# Reading a Nanobody Interface on the A-type ATP Synthase Subunit E

The target is A-type ATP synthase subunit E from Methanococcales, and the binder is a nanobody. Residues are numbered sequentially along each chain as shown.

Target sequence: MGVDKIKSKILDDAKAEANKIISEAEAEKAKILEKAKEEAEKRKAEILKKGEKEAEMTKSRIISEAKLEAKKKLLEAKEEIIEMAINKLKEELVKLPEQPEYKDKLIKLIKDGAISLGGGELIVRLNKRDMELIDDSTLWNLEKEVENATKKVTVLKKGEPVDIAGGCIIETADGLKSLDNSLEAIFNRNLNVIRARITEKLF

Starting binder, the first parent sequence: QVQLQESGGGLVQPGGSLRLSCAASGSISDIPMVGWYRQAPGKQREPVAISILGLISLYAEPVKGRFTISRDNAQNKVYLQMNSLKPEDTAVYYCWLAGPPPGSDSWGQGTQVTVSS

Modelled complex:
């Protein structure tokens, strides 16, 4: 009983010490794992936050690039429509000599040009077709209208034919002044104003 | 600034004719685009006829073949001959000159045209 009692106490004390060592090791293990878990979650949050920021920057760039491209396409479409309208006006202008009212418009162009040059002795140049359209009696009537408007004796003479789609070129007899009232020249002189008004009306 | 004065409006029966006149206070010779607009009750002002360079005449589809725009640069006048008038043509008609820069257009006060039995 005495030796067995001492031996039992030694074994019980050794078990208690062993259990204490194991318990302290398990507590330290749990502490190390909890700290590692907190650090892992912190790094995960940092990586996700950085990724979300980079994704947002990329999204913003893609949207901005798409908006710019859409604006460019819209501007290109607007310019195409404007050019189509200008070309349609050019086509109408080229067709003007085929219209029944053309002779009266040509007479007005000659008259306005002669008045602009101040009357006097003037040379009127037309294309070959219009040379036959504007006869000498028509020119005689124009001389009187220009004389009345300018208060200057006016003589209108046909010059050599000119290669124009329509309208006229008017020159002073001394050759010092000329006015290009061809259809092409009139359109070209006013192209910027015409373009601006088309742009304003369409958009 | 060029000032504009319309005349020639009034009451007319369907199928009748009117000639509108617009007198400008200054030269219109250098004005590339002149025209007529109209505004019917409850509607926006719309183009009716536009003369470009005195050479090209553009018309709203409802008035093609019935209306004729003309200009007299020597007298500084713009005309609108309106034939075969319909009740749908009832509106205030405005004379218009395009100013050289955009937004500097000149407008008349308007003349009433009424087409009614």
């Amino acid at each position: 009983m005495g030796v067995d009692k001492i031996k039992s106490k030694i074994l019980d004390d050794a078990k208690a010490e062993a259990n204490k060592i194991i318990s302290e090791a398990e507590a330290e293990k749990a502490k190390i794992l909890e700290k590692a878990k907190e650090e892992a979650e912190k790094r995960k949050a940092e990586i996700l936050k950085k990724g979300e920021k980079e994704a947002e920057m990329t999204k913003s760039r893609i949207i901005s690039e798409a908006k710019l491209e859409a604006k460019k396409k819209l501007l290109e479409a607007k310019e195409e429509i404007i050019e189509m309208a200008i070309n349609k006006l050019k086509e109408e202008l080229v067709k003007l000599p085929e219209q029944p009212e053309y002779k009266d418009k040509l007479i007005k162009l000659i008259k306005d040009g002669a008045i602009s040059l101040g009357g006097g002795e003037l040379i009127v140049r037309l294309n070959k077709r219009d040379m036959e359209l504007i006869d000498d009696s028509t020119l005689w009537n124009l001389e009187k209208e220009v004389e009345n408007a300018t208060k200057k004796v006016t003589v209108l003479k046909k010059g050599e034919p000119v290669d124009i789609a329509g309208g006229c070129i008017i020159e002073t007899a001394d050759g010092l002044k000329s006015l290009d009232n061809s259809l092409e020249a009139i359109f070209n002189r006013n192209l910027n104003v015409i373009r601006a008004r088309i742009t304003e009306k369409l958009f | 600034q060029v000032q504009l004065q319309e005349s020639g409006g009034g009451l007319v029966q369907p199928g009748g004719s009117l000639r509108l006149s617009c007198a400008a206070s200054g030269s219109i010779s250098d004005i590339p685009m002149v025209g007529w607009y109209r505004q019917a009750p409850g509607k926006q002002r719309e183009p009716v006829a536009i003369s470009i360079l005195g050479l090209i005449s553009l018309y709203a589809e409802p008035v093609k073949g019935r209306f004729t725009i003309s200009r007299d640069n020597a007298q500084n006048k713009v005309y609108l001959q309106m034939n075969s008038l319909k009740p749908e043509d009832t509106a205030v008609y405005y004379c218009w000159l395009a100013g050289p820069p955009p937004g500097s257009d000149s407008w008349g006060q308007g003349t009433q045209v009424t087409v009614s039995s």

All structures and binding outcomes described here come from computation; none was measured in a laboratory.

## The CDR2 tip and the CDR1 loop

Problem: Does Leu55→Met make this nanobody a weaker predicted binder of the target? In the parent sequence, Leu55 sits in CDR2 against the target's Leu93, Leu96, Leu109, Leu183 and Ile186, and its backbone hydrogen-bonds to the target's Lys105.

Solution: Yes, weaker binding is predicted, so the parent sequence stays. The model finds no reliable placement for the variant, so its contacts can't be read. Methionine is also greasy, but longer and more flexible; perhaps it fills this leucine-lined site less neatly.

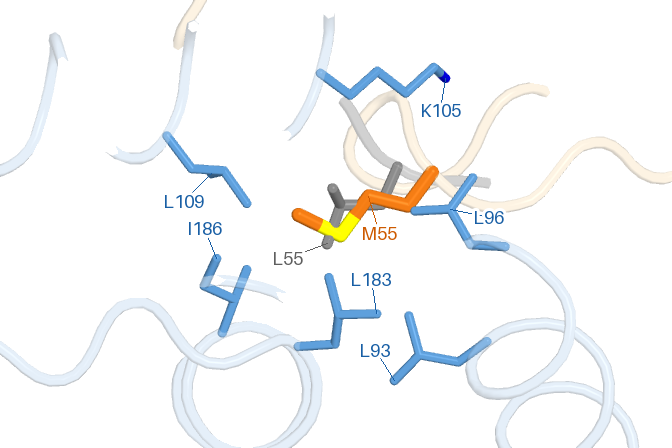
Leu55→Met, with the old side chain in gray, the new one in orange and target residues Leu93, Leu96, Lys105, Leu109, Leu183 and Ile186 in blue. Only one of the repeated predictions is pictured each time, with dashes for its possible hydrogen bonds; the text counts only contacts that most of the models share.

Problem: If it isn't too much trouble, could you let me know whether Pro32→Ala is likely to hurt the predicted interaction with the target? Pro32, in CDR1, rests on the target's Asn190 and Val193.

Solution: No, the interaction is predicted to stay about the same, and the change is not carried forward. Ala32 still meets Asn190 and Val193, although binder Leu55 loses its backbone hydrogen bond to Lys105. A small side chain seems to be enough at position 32.

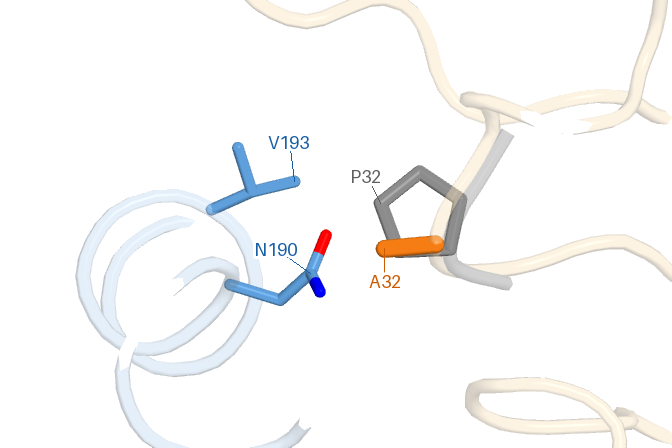
Pro32→Ala beside target residues Asn190 and Val193.

Problem: Would one anticipate the Leu53→Gly + Leu58→Gln variant to bind the target less well than the parent sequence? Both residues are in CDR2. Leu53 packs against the target's Ile186, Phe187, Asn190 and Ile194, while Leu58 only grazes Leu89.

Solution: Yes, much weaker binding is anticipated, and the parent sequence stays. The model cannot place this variant dependably. Glycine has no side chain to cover the greasy patch that Leu53 occupied, which is a likely cause, but the two changes were not tested apart.

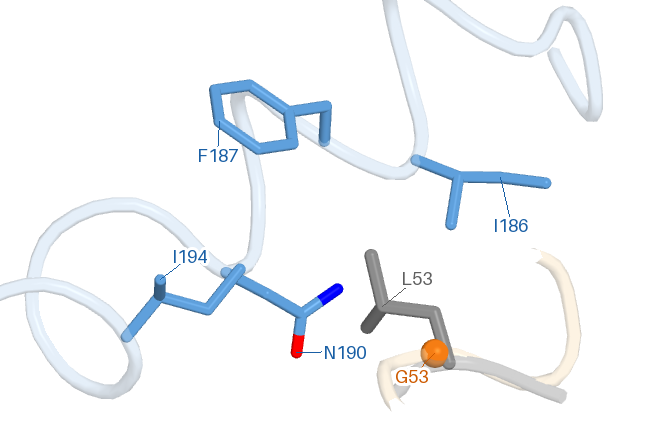
Leu53→Gly, laid onto the earlier design's pose, near target residues Ile186, Phe187, Asn190 and Ile194.

Problem: Does the Leu53→Met + Leu58→Phe variant bind the target less well than the parent sequence, by prediction? The starting contacts are the same: Leu53 on Ile186, Phe187, Asn190 and Ile194, and Leu58 just reaching Leu89.

Solution: No, it is predicted to bind better, and it becomes the new parent sequence. Met53 keeps all four of Leu53's contacts, and Phe58 now packs properly on the target's Leu89. The larger aromatic side chain at 58 may help by covering more greasy surface, though the pair can't be separated here.

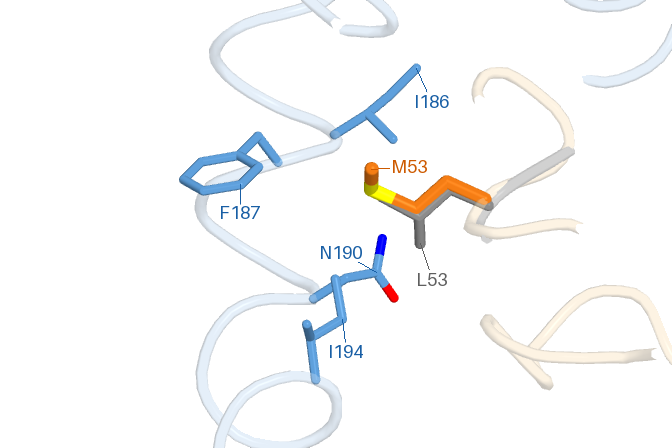
Leu53→Met with target residues Ile186, Phe187, Asn190 and Ile194.

Problem: Does Pro32→Met make this nanobody a weaker predicted binder of the target? Pro32 still lies against the target's Asn190 and Val193.

Solution: Yes, far weaker by prediction, and the parent sequence stays. No trustworthy arrangement emerges for Met32. Alanine was tolerated here, so the trouble is probably methionine's extra length rather than the loss of proline.

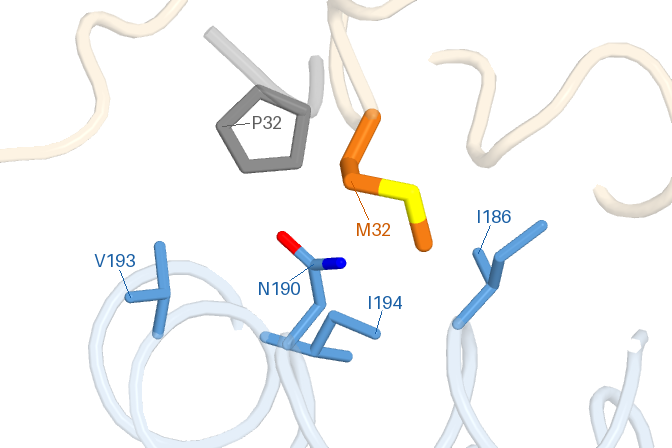
Pro32→Met near target residues Ile186, Asn190, Val193 and Ile194.

## The CDR3 loop and its CDR2 neighbor

Problem: If it isn't too much trouble, could you let me know whether Gly99→Glu + Asp105→Glu is likely to hurt the predicted interaction with the target? Both residues are in CDR3 and both address the target's Arg197: Gly99 through a backbone hydrogen bond, Asp105 through a salt bridge.

Solution: No, the interaction is predicted to stay about the same, and the parent sequence is kept. Glu105 forms salt bridges with both Arg197 and Lys201, but Glu99 makes only slight contact with Arg197. Binder Pro102 gains contact with Ala196, and Ser104 gains a backbone hydrogen bond to Arg197. These gains and losses may roughly cancel.

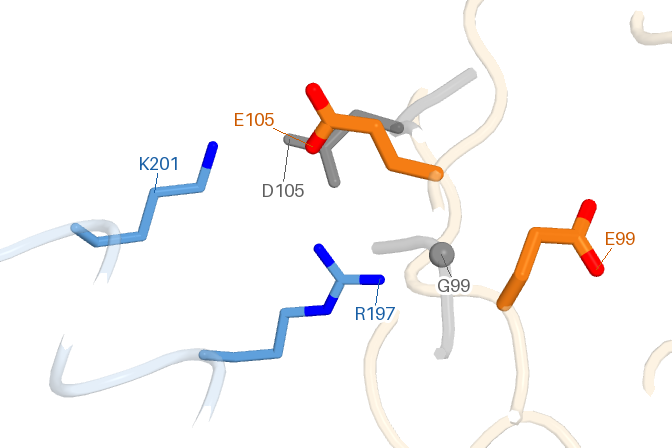
Gly99→Glu and Asp105→Glu with target residues Arg197 and Lys201.

Problem: Would one anticipate the Ile56→Tyr + Ala98→Leu variant to bind the target less well than the parent sequence? Ile56, in CDR2, packs on the target's Leu89, Glu92 and Leu93; Ala98, in CDR3, packs on Arg197.

Solution: Yes, much weaker binding is anticipated, and the change is dropped. The variant has no dependable predicted placement. Both new side chains are larger than the ones they replace, so crowding is a fair guess, but the trial can't say at which position.

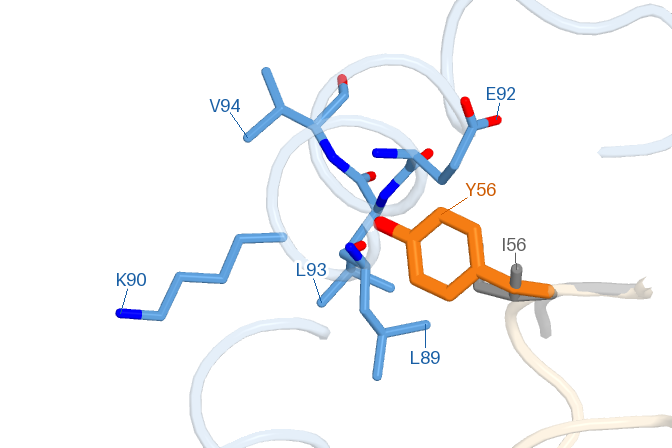
Ile56→Tyr, laid onto the earlier design's pose, near target residues Leu89, Lys90, Glu92, Leu93 and Val94.

Problem: Does the Gly103→Arg variant bind the target less well than the parent sequence, by prediction? Gly103, in CDR3, makes only marginal contact with the target's Arg197 and Glu200.

Solution: No, it is predicted to bind about as well, and the parent sequence stays. Arg103 settles on no target residue. Elsewhere, binder Pro101 gains contact with Ala196 while Gly99 loses its backbone bond to Arg197. The long, charged side chain apparently finds no steady partner here.

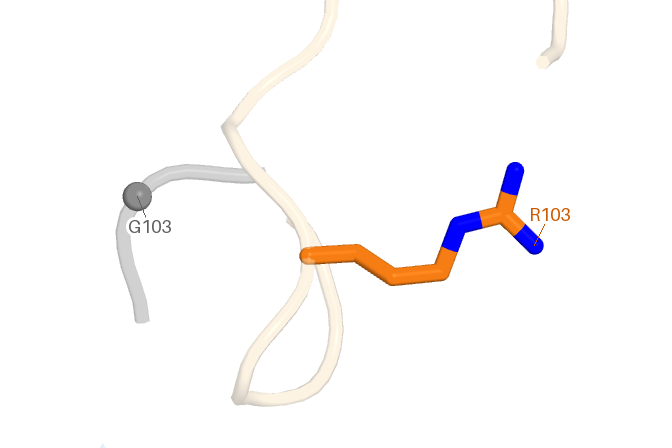
Gly103→Arg, with the old binder laid onto the new pose and no target residue close enough to draw.

Problem: Does Gly99→Glu + Pro102→Trp make this nanobody a weaker predicted binder of the target? Gly99 holds Arg197 through its backbone, and Pro102 is at the fringe of Arg197 and Glu200.

Solution: Yes, far weaker by prediction, and the parent sequence stays. The new contacts can't be read, because the predicted placement is unreliable. Gly99→Glu was tolerated alongside Asp105→Glu, which points suspicion at the bulky tryptophan, but neither change was tried alone.

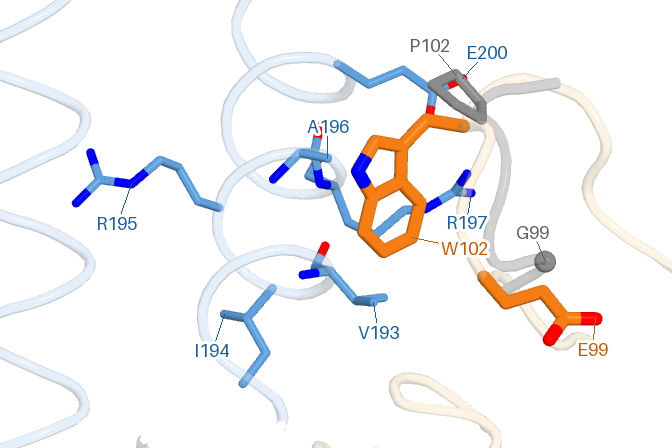
Gly99→Glu and Pro102→Trp, laid onto the earlier design's pose, near target residues Val193, Ile194, Arg195, Ala196, Arg197 and Glu200.

## CDR1 and the tip of CDR3

Problem: If it isn't too much trouble, could you let me know whether Pro32→Ile is likely to hurt the predicted interaction with the target? Pro32 in CDR1 continues to pack on the target's Asn190 and Val193.

Solution: Yes, it likely hurts it badly, and the parent sequence stays. Once more, no dependable arrangement is predicted. Isoleucine and methionine are both greasy, as proline is, but both are bulkier, so limited room at position 32 is the simplest inference.

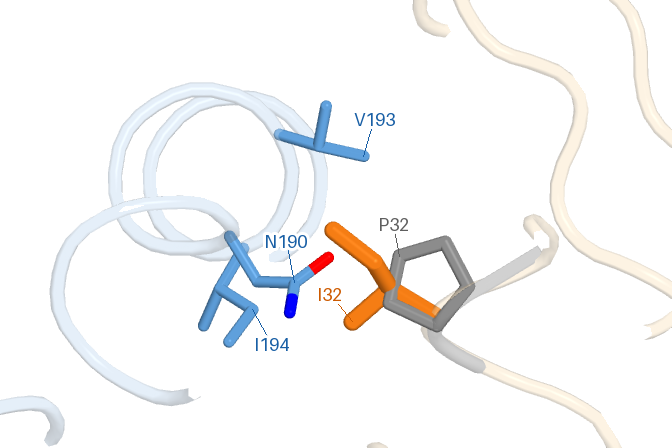
Pro32→Ile, laid onto the earlier design's pose, near target residues Asn190, Val193 and Ile194.

Problem: Would one anticipate the Pro102→Asp variant to bind the target less well than the parent sequence? Pro102 in CDR3 only skims the target's Arg197 and Glu200.

Solution: No; better binding is anticipated, and Asp102 is carried forward. It holds no steady contact of its own. Around it, binder Met33 gains Ile194, Pro101 gains Asn192 and Pro100 gains a backbone hydrogen bond to Arg197, while Phe58 loses Leu89. A negative charge near the target's positive Arg197 may help, but the contacts don't prove it.

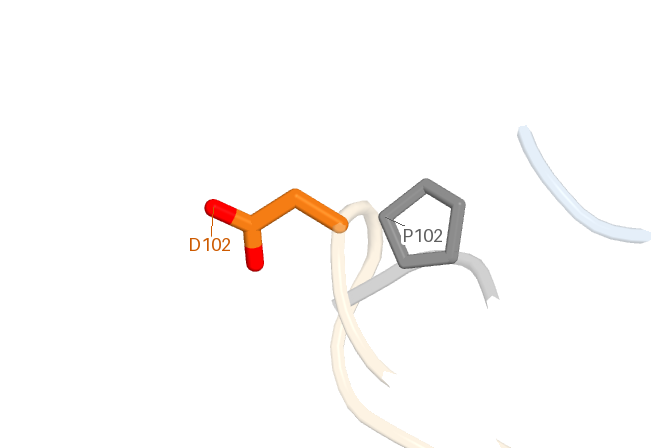
Pro102→Asp, with the old binder laid onto the new pose and no target residue close enough to draw.

## CDR2 by the lysines and the base of CDR3

Problem: Does the Met53→Leu + Gly54→Gln variant bind the target less well than the parent sequence, by prediction? Met53 in CDR2 covers the target's Ile186, Phe187, Asn190 and Ile194; neighboring Gly54 lightly touches Lys105.

Solution: No, it is predicted to bind better, and both changes are carried forward. Leu53 keeps the same four contacts, and Gln54 sits lightly near Lys105 and Lys108. Binder Trp96 gains Arg197, while Leu55 loses Ile186 and Asn73 loses its contacts with Asp112. A polar side chain plausibly suits the lysines, but the credit can't be divided.

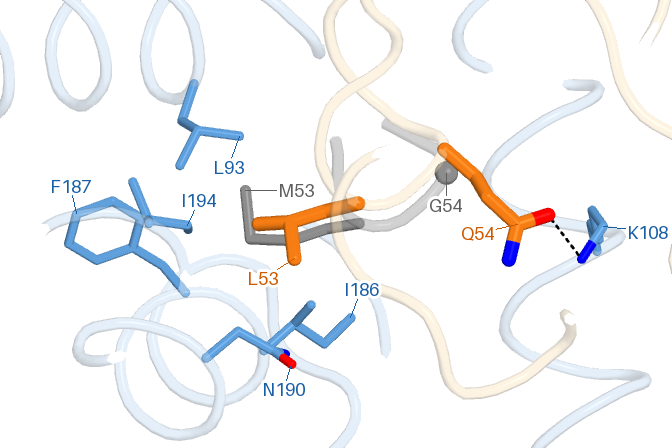
Met53→Leu and Gly54→Gln with target residues Leu93, Lys108, Ile186, Phe187, Asn190 and Ile194.

Problem: Does Trp96→Phe make this nanobody a weaker predicted binder of the target? Trp96, at the base of CDR3, packs on the target's Arg197 and Lys201.

Solution: No, predicted binding is about unchanged, and the parent sequence keeps Trp96. Phe96 holds Lys201 but lets go of Arg197, while binder Leu55 regains Ile186. Asp105 also comes near Glu200, which shares its negative charge. An aromatic ring of either size seems acceptable.

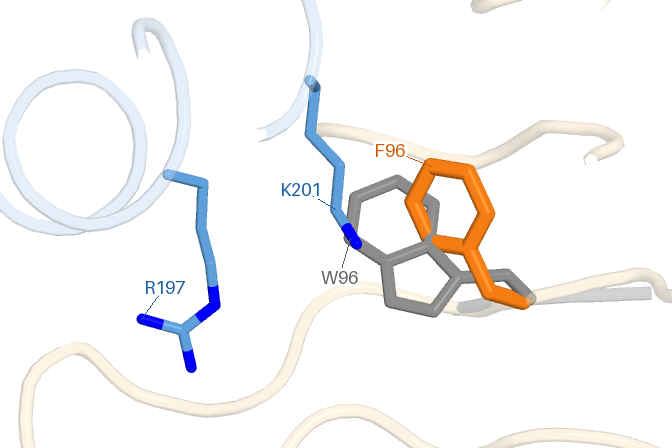
Trp96→Phe with target residues Arg197 and Lys201.

## The length of CDR2 and its CDR3 partner

Problem: If it isn't too much trouble, could you let me know whether Ile50→Tyr is likely to hurt the predicted interaction with the target? Ile50, at the start of CDR2, packs on the target's Lys201 and Leu202.

Solution: Yes, it likely hurts it, and the parent sequence stays. Tyr50 touches the same two residues, so the contacts do not explain the drop. Tyrosine's greater bulk may strain its surroundings, but that is only a guess.

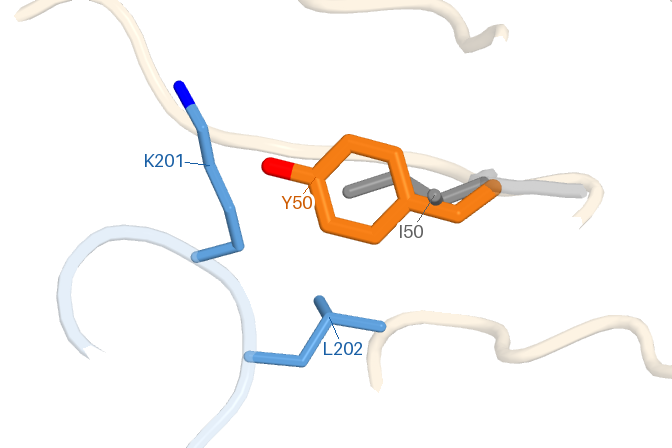
Ile50→Tyr with target residues Lys201 and Leu202.

Problem: Would one anticipate the Leu55→Pro + Phe58→Tyr variant to bind the target less well than the parent sequence? Leu55 packs on the target's Leu93, Leu96, Lys105 and Leu183 and has a backbone hydrogen bond to Lys105. Phe58 packs on Glu92 and Leu202.

Solution: Yes, much weaker binding is anticipated, and the parent sequence is kept. The prediction gives no dependable placement. Proline is stiffer than leucine and fills less space, a plausible cause, though the tyrosine can't be cleared.

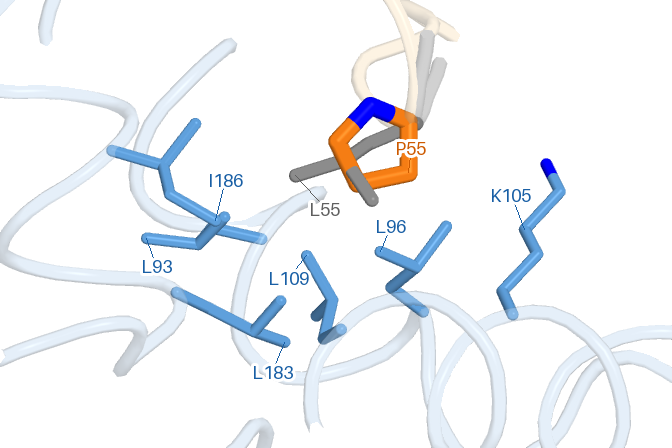
Leu55→Pro near target residues Leu93, Leu96, Lys105, Leu109, Leu183 and Ile186.

Problem: Does the Leu55→Phe + Phe58→His variant bind the target less well than the parent sequence, by prediction? The old contacts are those of the previous trial: Leu55 in its greasy pocket and bonded to Lys105, Phe58 on Glu92 and Leu202.

Solution: Yes, less well by prediction, and neither change is kept. Phe55 touches more of the target, adding Leu109 and Ile186, but the backbone hydrogen bond to Lys105 is gone. His58 keeps Leu202 and loses Glu92. Those losses may outweigh the added packing, with the blame shared between two positions.

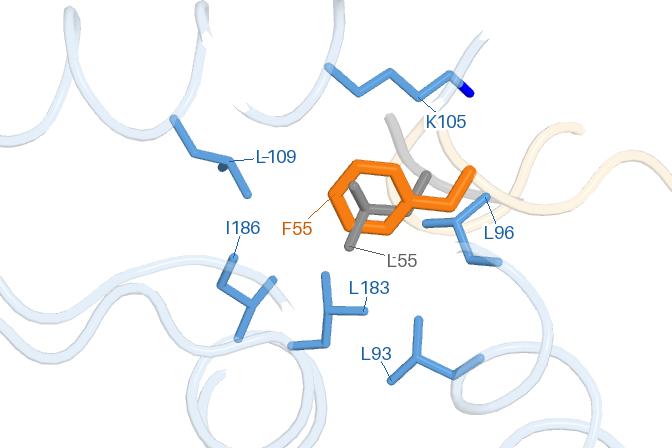
Leu55→Phe with target residues Leu93, Leu96, Lys105, Leu109, Leu183 and Ile186.

Problem: Does Ile52→Leu + Asp105→Tyr make this nanobody a weaker predicted binder of the target? Ile52 in CDR2 packs on the target's Leu89 and Ile194; Asp105 in CDR3 forms salt bridges with Arg197 and Lys201.

Solution: Yes, far weaker by prediction, and the parent sequence stays. Leu52 keeps Ile194 but loses Leu89. Tyr105 packs on Glu200 and, being uncharged, cannot replace the salt bridges. That loss is a likely contributor, though the trial doesn't isolate it.

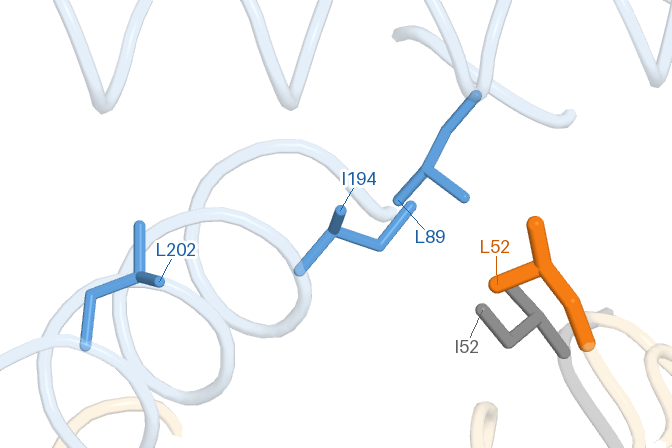
Ile52→Leu with target residues Leu89, Ile194 and Leu202.

Problem: If it isn't too much trouble, could you let me know whether Ile52→Tyr is likely to hurt the predicted interaction with the target? Ile52 still packs on the target's Leu89 and Ile194.

Solution: No, it should actually help, by prediction, and Tyr52 is carried forward. It keeps Leu89 and trades Ile194 for Ile198. Binder Met33 gains Val193, Pro47 gains Leu202 and Leu55 gains Ile186, while Trp96 and Asp105 lose Lys201. The larger aromatic side chain probably reaches more of the greasy surface.

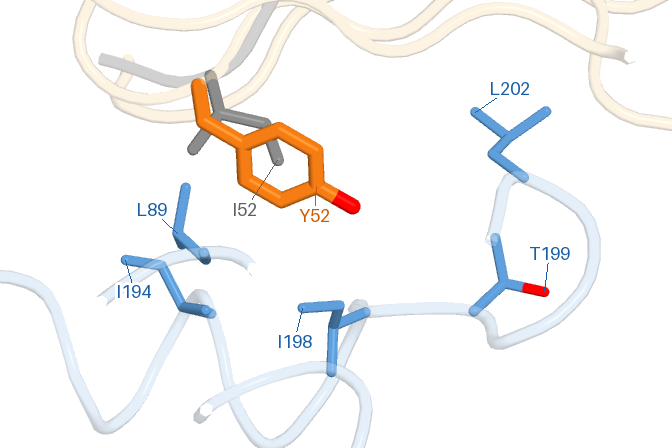
Ile52→Tyr with target residues Leu89, Ile194, Ile198, Thr199 and Leu202.

## The best design overall

The best design is the one carrying Tyr52, Gln54, Phe58 and Asp102, with Leu53 back to its starting identity. It is predicted to bind far better than the starting nanobody.

Best binder sequence: QVQLQESGGGLVQPGGSLRLSCAASGSISDIPMVGWYRQAPGKQREPVAISYLQLISFYAEPVKGRFTISRDNAQNKVYLQMNSLKPEDTAVYYCWLAGPPDGSDSWGQGTQVTVSS

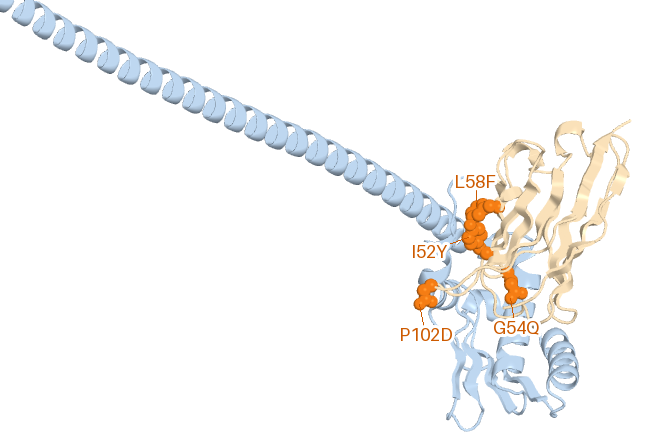
The whole final complex, with the target in pale blue, the binder in pale orange and the side chains that differ from the start as orange spheres.

## What this target wants from a binder

The predictions favor a greasy CDR2 laid along the target's helices. Position 55 wants leucine: methionine did worse alone, and proline and phenylalanine did worse in pairs. Position 53 wants a leucine or methionine on Ile186, Phe187, Asn190 and Ile194; glycine was part of a severe loss. Tyrosine is favored at 52, and phenylalanine looks best at 58, though 58 was only ever changed with a partner. Isoleucine is preferred to tyrosine at 50, and glutamine near the lysines at 54 is promising but unisolated.

CDR1 should stay compact at 32, where proline and alanine serve but methionine and isoleucine do not. In CDR3, an acid at 105 suits the target's Arg197, and aspartate at 102 helps without a clear contact. Position 96 accepts tryptophan or phenylalanine. What to avoid, then, is bulk at 32, an empty position 53 and, more tentatively, tryptophan at 102 or the loss of the acid at 105.